User: What surface does this 64-residue minibinder cover on the Asp23/Gls24 family envelope stress response protein from Calorimonas adulescens?

Target: MAMAVYTKELGTVEISDDVVAAIAGLVTLEIKGVANMSGGVVDGITEVIGRKNLAKGIKVKSNERDVTIDANIVINYGDSIPEVSDNIQRKIKNDVEKYTGLNVVGVNVHVVGISQPEEAKNQQASREDTLQDVVQTT

Starting binder: SNKFKFYLDFAREYLAEAPESDIELLKEIMGELFERFFEREREAGLVDEESEEIRREFIELLNS

Backbone model:
């Protein structure tokens, strides 16, 4: 099990890469413009190792206190790839450092797809209906 | 597709495979992140009845 580790006044803190990946994955899912995450399909080998789908689209590499995070994401049709990617990078770095005390030295965003136009239109229509409801309800 | 459902599914998969030593820490962090996200979406008017049911399921997951 890969672990990040650092020393504080009272001793060491060890944090598994799985905890870091979980934080990064959950943070990514809340970012506007992210449809989902995809780790890709790796036939046979990933399932044999037994940790299938745990870090859907998130991989973490740690060296002492330093962590590098790779995120494979699918972006909603119509959203800006540069803007969404920038938000992911900032949010992951801020939240991982906040909850773990680790130093995030890199967040690599891999845009592996764009959601289908029908799915994106439905999601966009739902958001726009909410904005239009402001006119109706006030 | 409900983003809270993806969130719940992600959390379930992680907790099912997590080492026992990580479970309590993961549940504490996941709880805080979920509530932050849920309240933001609620203030934006994006929370419906299905979302509230998912929130209850998430709380049950974290207390299990």
């Amino acid at each position: 099990m890969a672990m990040a580790v650092y020393t504080k006044e009272l001793g060491t803190v060890e944090i598994s890469d799985d905890v870091v990946a979980a934080i990064a994955g959950l943070v990514t899912l809340e970012i506007k413009g992210v449809a989902n995450m995809s780790g890709g399909v790796v036939d046979g080998i990933t399932e044999v190792i037994g940790r299938k789908n745990l870090a859907k689209g998130i991989k973490v590499k740690s060296n002492e206190r330093d962590v590098t995070i790779d995120a494979n994401i699918v972006i909603n049709y119509g959203d800006s790839i540069p803007e969404v990617s920038d938000n992911i990078q900032r949010k992951i770095k801020n939240d991982v450092e906040k909850y773990t005390g680790l130093n995030v030295v890199g967040v690599n965003v891999h845009v592996v797809g764009i959601s289908q136009p029908e799915e994106a239109k439905n999601q966009q229509a739902s958001r726009e209906d909410t904005l239009q409801d402001v006119v109706q309800t006030t | 597709s409900n983003k809270f459902k993806f969130y719940l599914d992600f959390a379930r998969e992680y907790l099912a495979e997590a080492p026992e030593s990580d479970i309590e820490l993961l549940k504490e962090i996941m709880g805080e992140l979920f509530e932050r996200f849920f309240e933001r979406e609620r203030e934006a008017g994006l929370v419906d009845e299905e979302s509230e049911e998912i929130r209850r399921e998430f709380i049950e997951l974290l207390n299990s």

Reply: Its first two helices cover a largely hydrophobic helical face, including target V19, A22, I23, L26 and L29, bordered by acidic E30 and D95. Every structure and outcome here is computed, not measured.

User: Each step mutates the baseline, the best binder so far. What's the effect of L26Y+A44G?

Reply: Binder L26 touches target V19; A44 has no steady partner. The predicted effect is strongly negative. Tyrosine keeps that contact, but binder D22 and L25 lose theirs, perhaps through crowding or glycine loosening the helix.

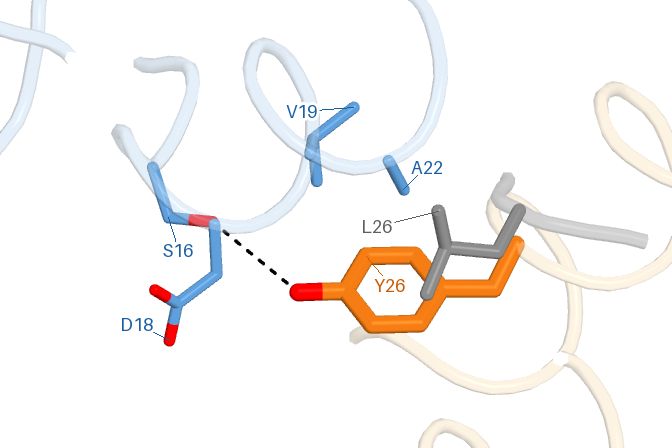
L26Y near target V19 and A22, with the old side chain gray, the new orange and target residues blue. Only one of the repeated predictions is pictured each time, with dashes for its possible hydrogen bonds; the text follows the consensus of the predictions, so the two can differ.

User: Does L33R leave binding intact?

Reply: The leucine lies against target I23, L26, V27 and Y99. Predicted binding improves, making this the baseline. Arginine hydrogen-bonds to target Y99 and takes over binder R36's salt bridges to target E30 and D95. Its long, positively tipped chain probably suits this hydrophobic-to-acidic boundary, despite target K91 nearby.

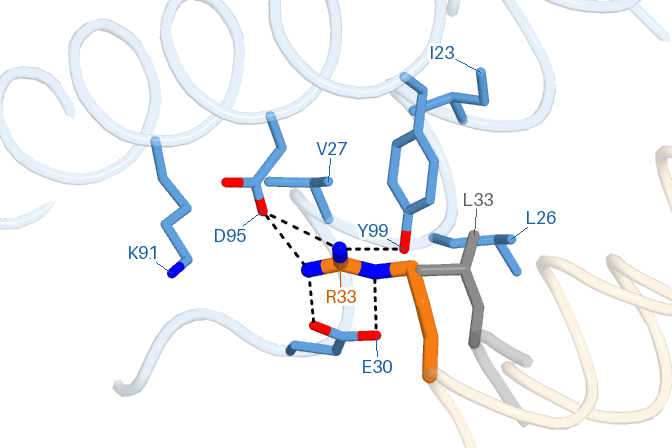
L33R among target E30, K91, D95 and Y99.

User: How does K3R+Y7M+Y14V+E17G fare?

Reply: Binder K3 bonds to the backbone of target L29 and I31. Y7 touches target L26 and E30; Y14, target D18, A21 and A22; E17, target K52. The variant is predicted to fare better and becomes the baseline. Arginine bonds to target E30's backbone, and flexible methionine adds target L29, possibly outweighing the contacts that valine and glycine give up.

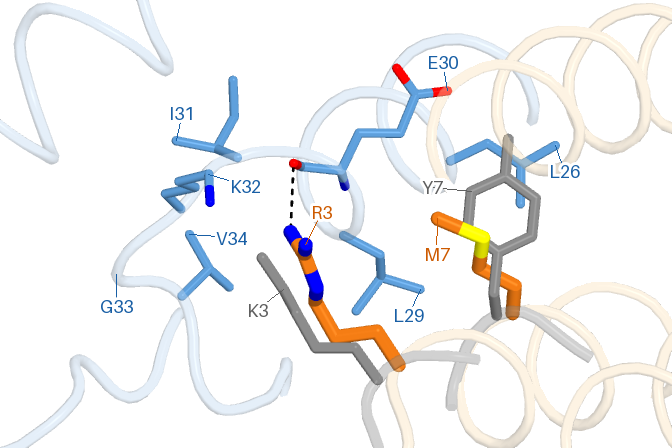
K3R+Y7M beside target L26, L29 and E30.

User: Would you expect E13S+L25F to help?

Reply: Binder E13 contacts target N53 and bonds to the backbone of target L54 and A55; L25 touches target V19. No, the pair is expected to hinder engagement. Phenylalanine keeps its partner, but serine seems too short for those bonds.

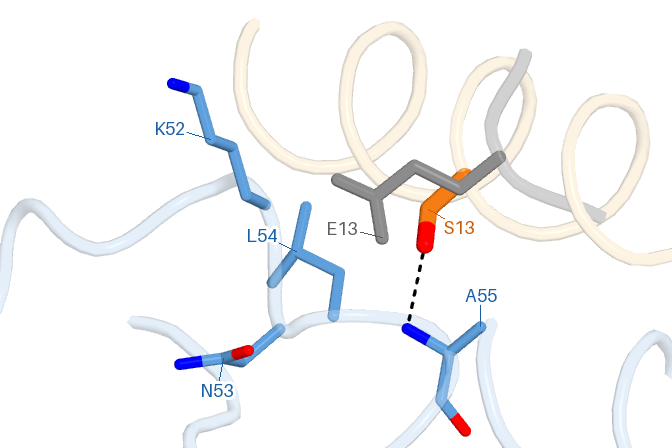
E13S near target N53, L54 and A55.

User: Does F6W+E13Q+R36Y+F37K favour binding?

Reply: Binder F6 touches target L29 and N36; E13, target N53 to A55; R36, target Y99; F37, target E30. The set strongly disfavours predicted binding. No reliable placement emerges, so the cause is unclear.

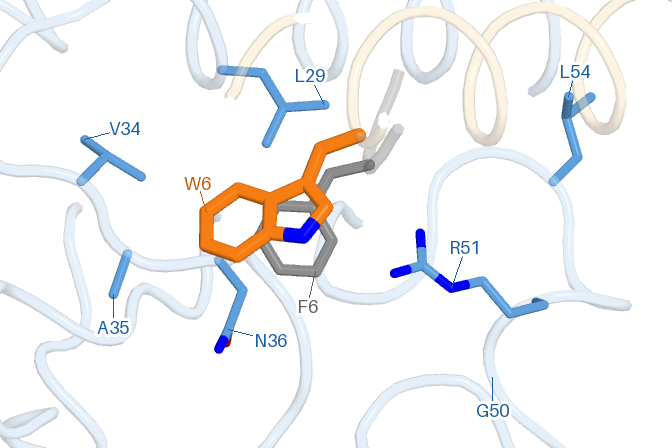
F6W near target L29 and N36.

User: What's the effect of F10L+D22L+L26R+E32T?

Reply: Binder F10 nestles among target A22, G25, L26, L29 and M37, while D22, L26 and E32 meet target S16, V19 and Y99 respectively. The computed effect is very negative, with the pose uncertain. Losing the ring and putting charge against valine may both hurt.

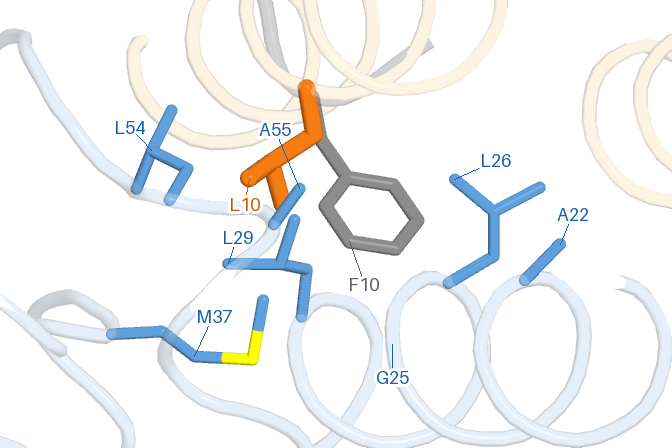
F10L overlaid on the earlier pose, near target G25, L29 and M37.

User: Does R3L+F6Y+M7E+R33H leave binding intact?

Reply: Binder R3, F6 and M7 together cover target L26, L29, E30 and N36; R33 pairs with target E30 and D95. No, predicted binding is badly impaired, with no dependable pose. Adding an acid and removing arginines probably clashes with the target's acidic edge.

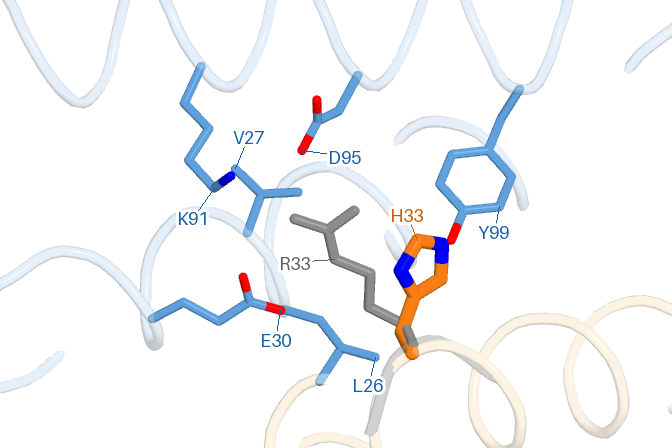
R33H overlaid on the earlier pose, near target E30 and D95.

User: How does M7Y+F10G+M30L+E32S fare?

Reply: Binder M7, F10 and M30 converge around target L26, and E32 bonds to target Y99. It fares far worse in the prediction, which cannot place it reliably. Glycine is a plausible culprit, removing a broadly packed ring and weakening the helix.

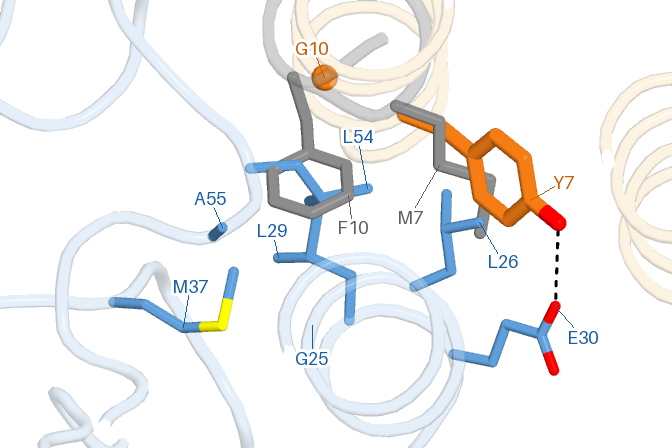
F10G+M7Y near target G25, L26 and L29.

User: Does F6N+D22E favour binding?

Reply: Binder F6 rests on target L29 and N36; D22 bonds to target S16. The pair favours predicted binding and joins the baseline. Both keep those partners. Asparagine adds hydrogen bonds to target N36 and A35's backbone, suggesting this edge suits a polar group. The longer glutamate reaches target M1 and D18, though the latter shares its charge.

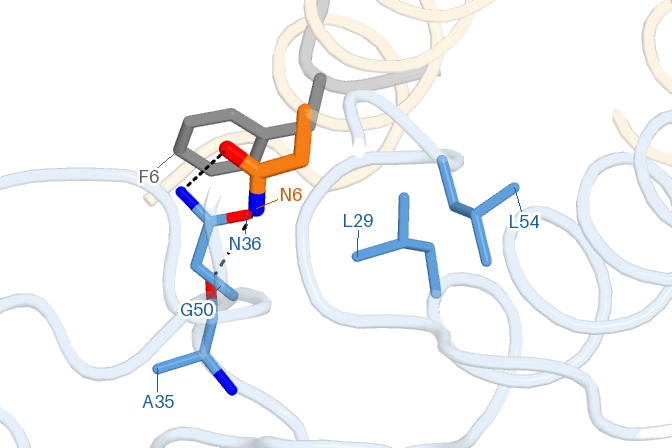
F6N beside target L29, A35 and N36.

User: What's the effect of K5Q+E13S+I29V+A44E?

Reply: Binder E13 now touches target K56, and I29 target V19 and Y99; K5 and A44 lack steady partners. The predicted effect is neutral. Valine shifts to target I23 and serine makes little contact, perhaps tolerable because E13's backbone bonds are already absent.

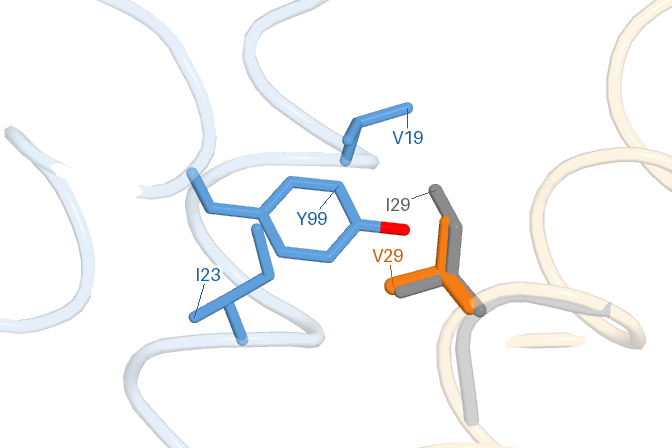
I29V near target V19, I23 and Y99.

User: Does M7D+E22K+F37G+R40H leave binding intact?

Reply: Binder M7 covers target L26 and L29; E22, target M1, S16 and D18; F37 and R40, target E30. No, modelled binding suffers greatly, and the pose is unresolved. Aspartate facing leucines and glycine within a helix are likely liabilities.

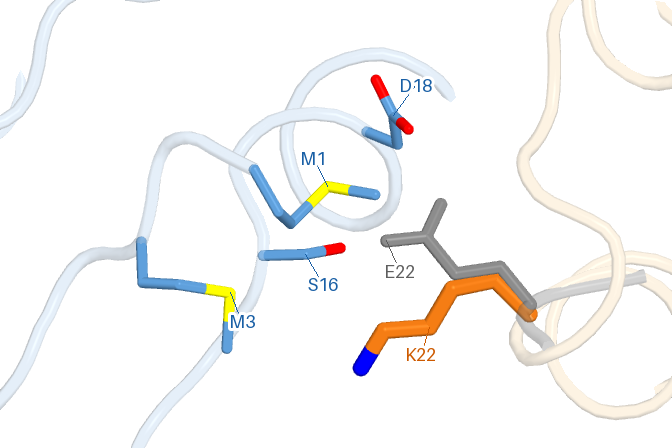
E22K overlaid on the earlier pose, near target S16 and D18.

User: How does N6L+L26W fare?

Reply: Binder N6 bonds to target A35 and N36; binder L26 touches target V19. It is predicted to fare far worse. Leucine loses the hydrogen bonds, while tryptophan spreads across target V19, A22, I23 and L26. The binder shifts, suggesting that extra bulk disturbs the overall fit.

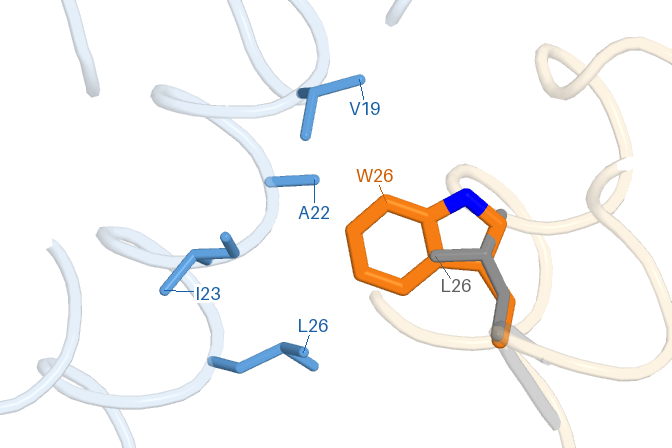
L26W near target V19 and I23, with the old binder overlaid on the new pose.

User: Would you expect R3S+F10W to help?

Reply: Binder R3 bonds to target E30's backbone; F10 fills the patch around target G25. No, predicted engagement is about the same. Serine loses that bond, but tryptophan retains most packing, reaches target I58 and bonds to target A22's backbone, possibly compensating.

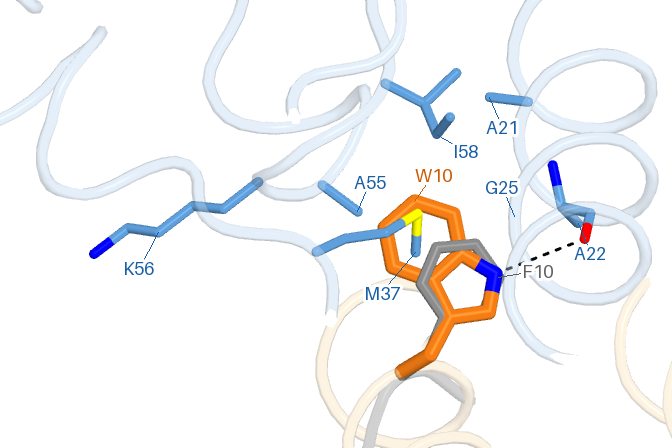
F10W among target A22, M37 and I58.

User: Does I29F+F37N favour binding?

Reply: Binder I29 touches target V19 and Y99; F37 lies against target E30. The pair strongly disfavours computed binding. Phenylalanine trades target V19 for I23, and asparagine hydrogen-bonds to target E30, perhaps a poor substitute for the ring's surface.

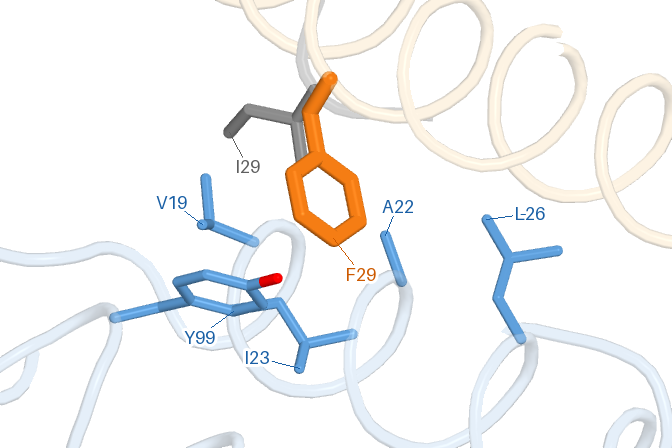
I29F near target V19, I23 and Y99.

User: What's the effect of F10Y+E13K+E22I+M30P?

Reply: Binder F10 and M30 share target A22 and L26; E13 meets target K56, and E22 target S16. The predicted effect is sharply negative, leaving no trustworthy pose. Proline may break the second helix, and lysine may repel target K56.

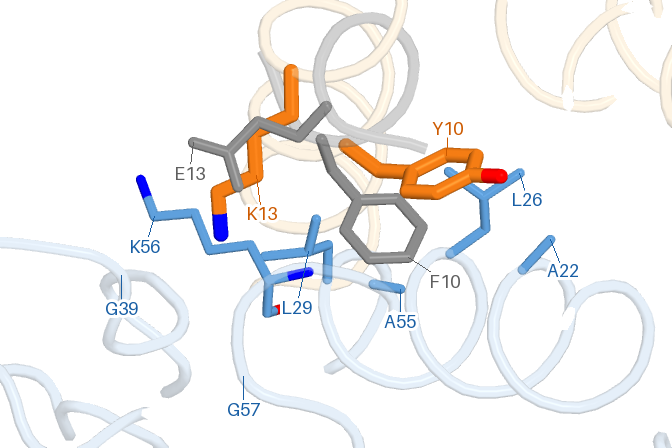
F10Y+E13K overlaid on the earlier pose, near target L26 and K56.

User: Does L26I+F37L leave binding intact?

Reply: Binder L26 and F37 touch target V19 and E30 respectively. No, predicted binding is impaired. Both contacts persist and isoleucine adds target A22, but binder E22 and I29 lose packing, so shape may matter beyond hydrophobicity.

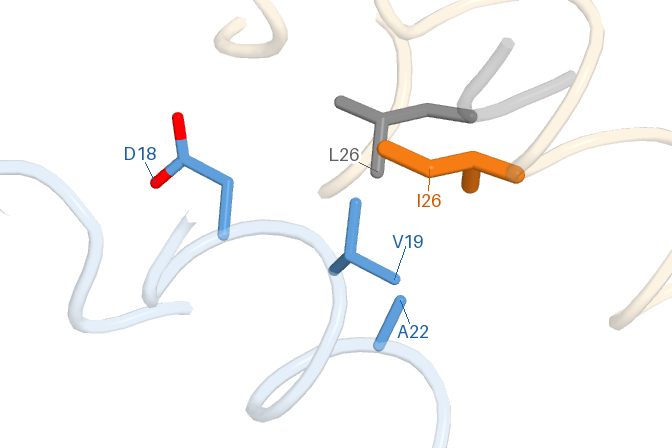
L26I beside target V19 and A22.

User: How does R3N+M7A+E13R+E22M fare?

Reply: Binder R3 meets target E30; M7, target L26 and L29; E13, target K56; E22, target S16. It fares much worse in the model. Asparagine bonds to target L29's backbone and arginine stays by target K56. Alanine scarcely reaches the leucines and methionine loses the bond to target S16, both probably costly.

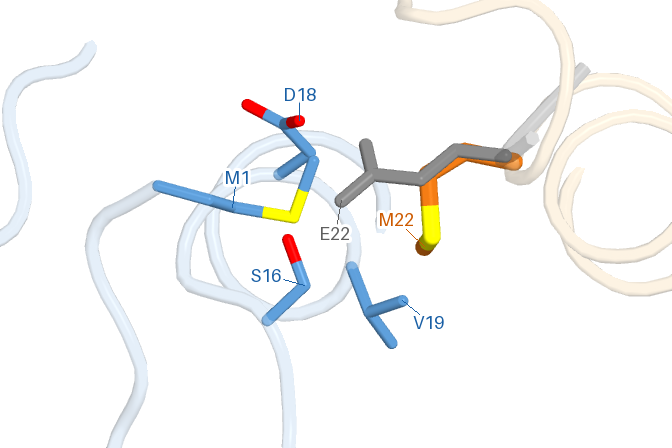
E22M near target M1, S16 and D18.

User: Would you expect R3Y+F37W to help?

Reply: Both original residues contact target E30. No, the pair is expected to hinder engagement severely. Tyrosine finds no steady partner, while tryptophan keeps its contact. These changes don't explain so large a drop.

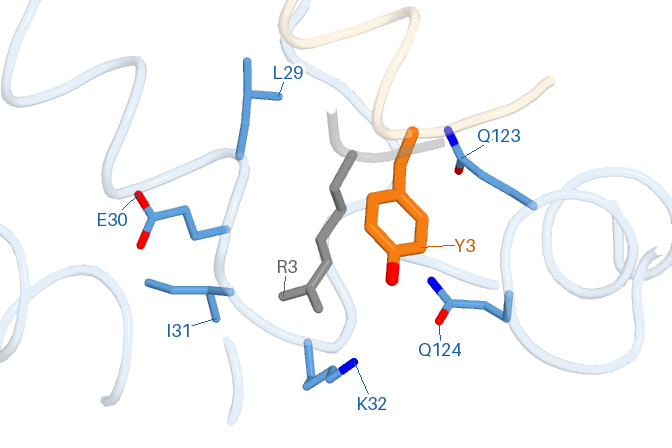
R3Y near target L29, E30 and I31.

User: Does E13Q favour binding?

Reply: Binder E13 leans on target K56. The mutation neither favours nor disfavours predicted binding. Glutamine bonds to that lysine's backbone, suggesting the negative charge is dispensable.

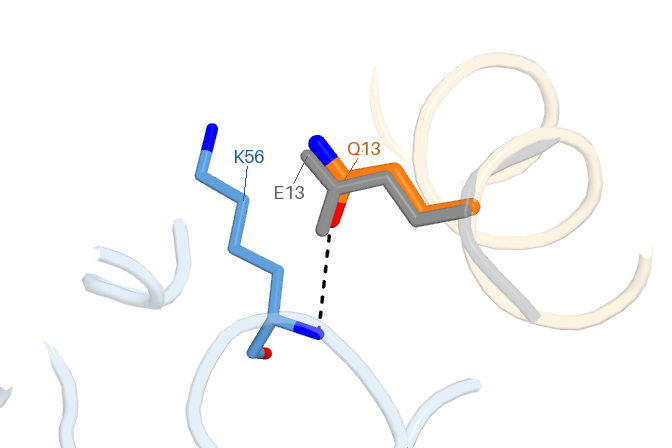
E13Q beside target K56.

User: Which design comes out best?

Reply: The one carrying K3R+F6N+Y7M+Y14V+E17G+D22E+L33R, with a confidently modelled interface and far better predicted binding than the start.

Final binder: SNRFKNMLDFAREVLAGAPESEIELLKEIMGERFERFFEREREAGLVDEESEEIRREFIELLNS

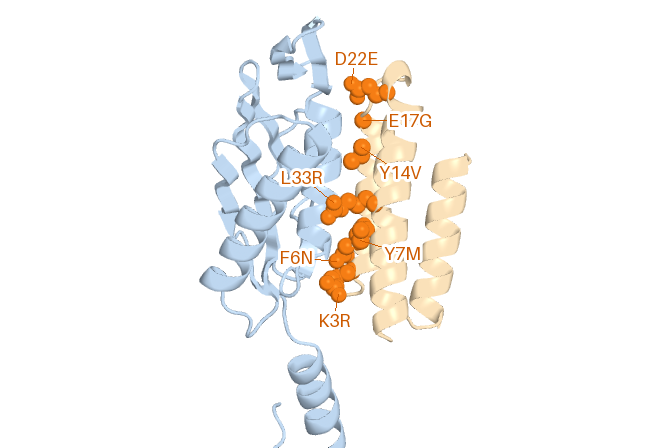
The final complex, with the target pale blue, the binder pale orange and mutated side chains as orange spheres.

User: What does this target want from a binder?

Reply: The predictions favour a hydrophobic centre with polar edges. In the centre, an aromatic ring at binder position 10 and methionines at 7 and 30 cover target A22, L26 and L29. Leucine at 26 and phenylalanine at 37 flank them, and every variant replacing either does worse, though always alongside other mutations.

At the edges, they favour arginine at binder position 33 against target E30 and D95, the only gain traced to a single mutation. Asparagine at 6 and glutamate at 22 help as a pair, hydrogen-bonding to target N36 and S16. Position 13 is more forgiving.

They argue against acids at binder position 7, bulky rings or arginine at 26, and glycine or proline in place of central helical contacts. Extra contacts alone do not guarantee better predicted binding.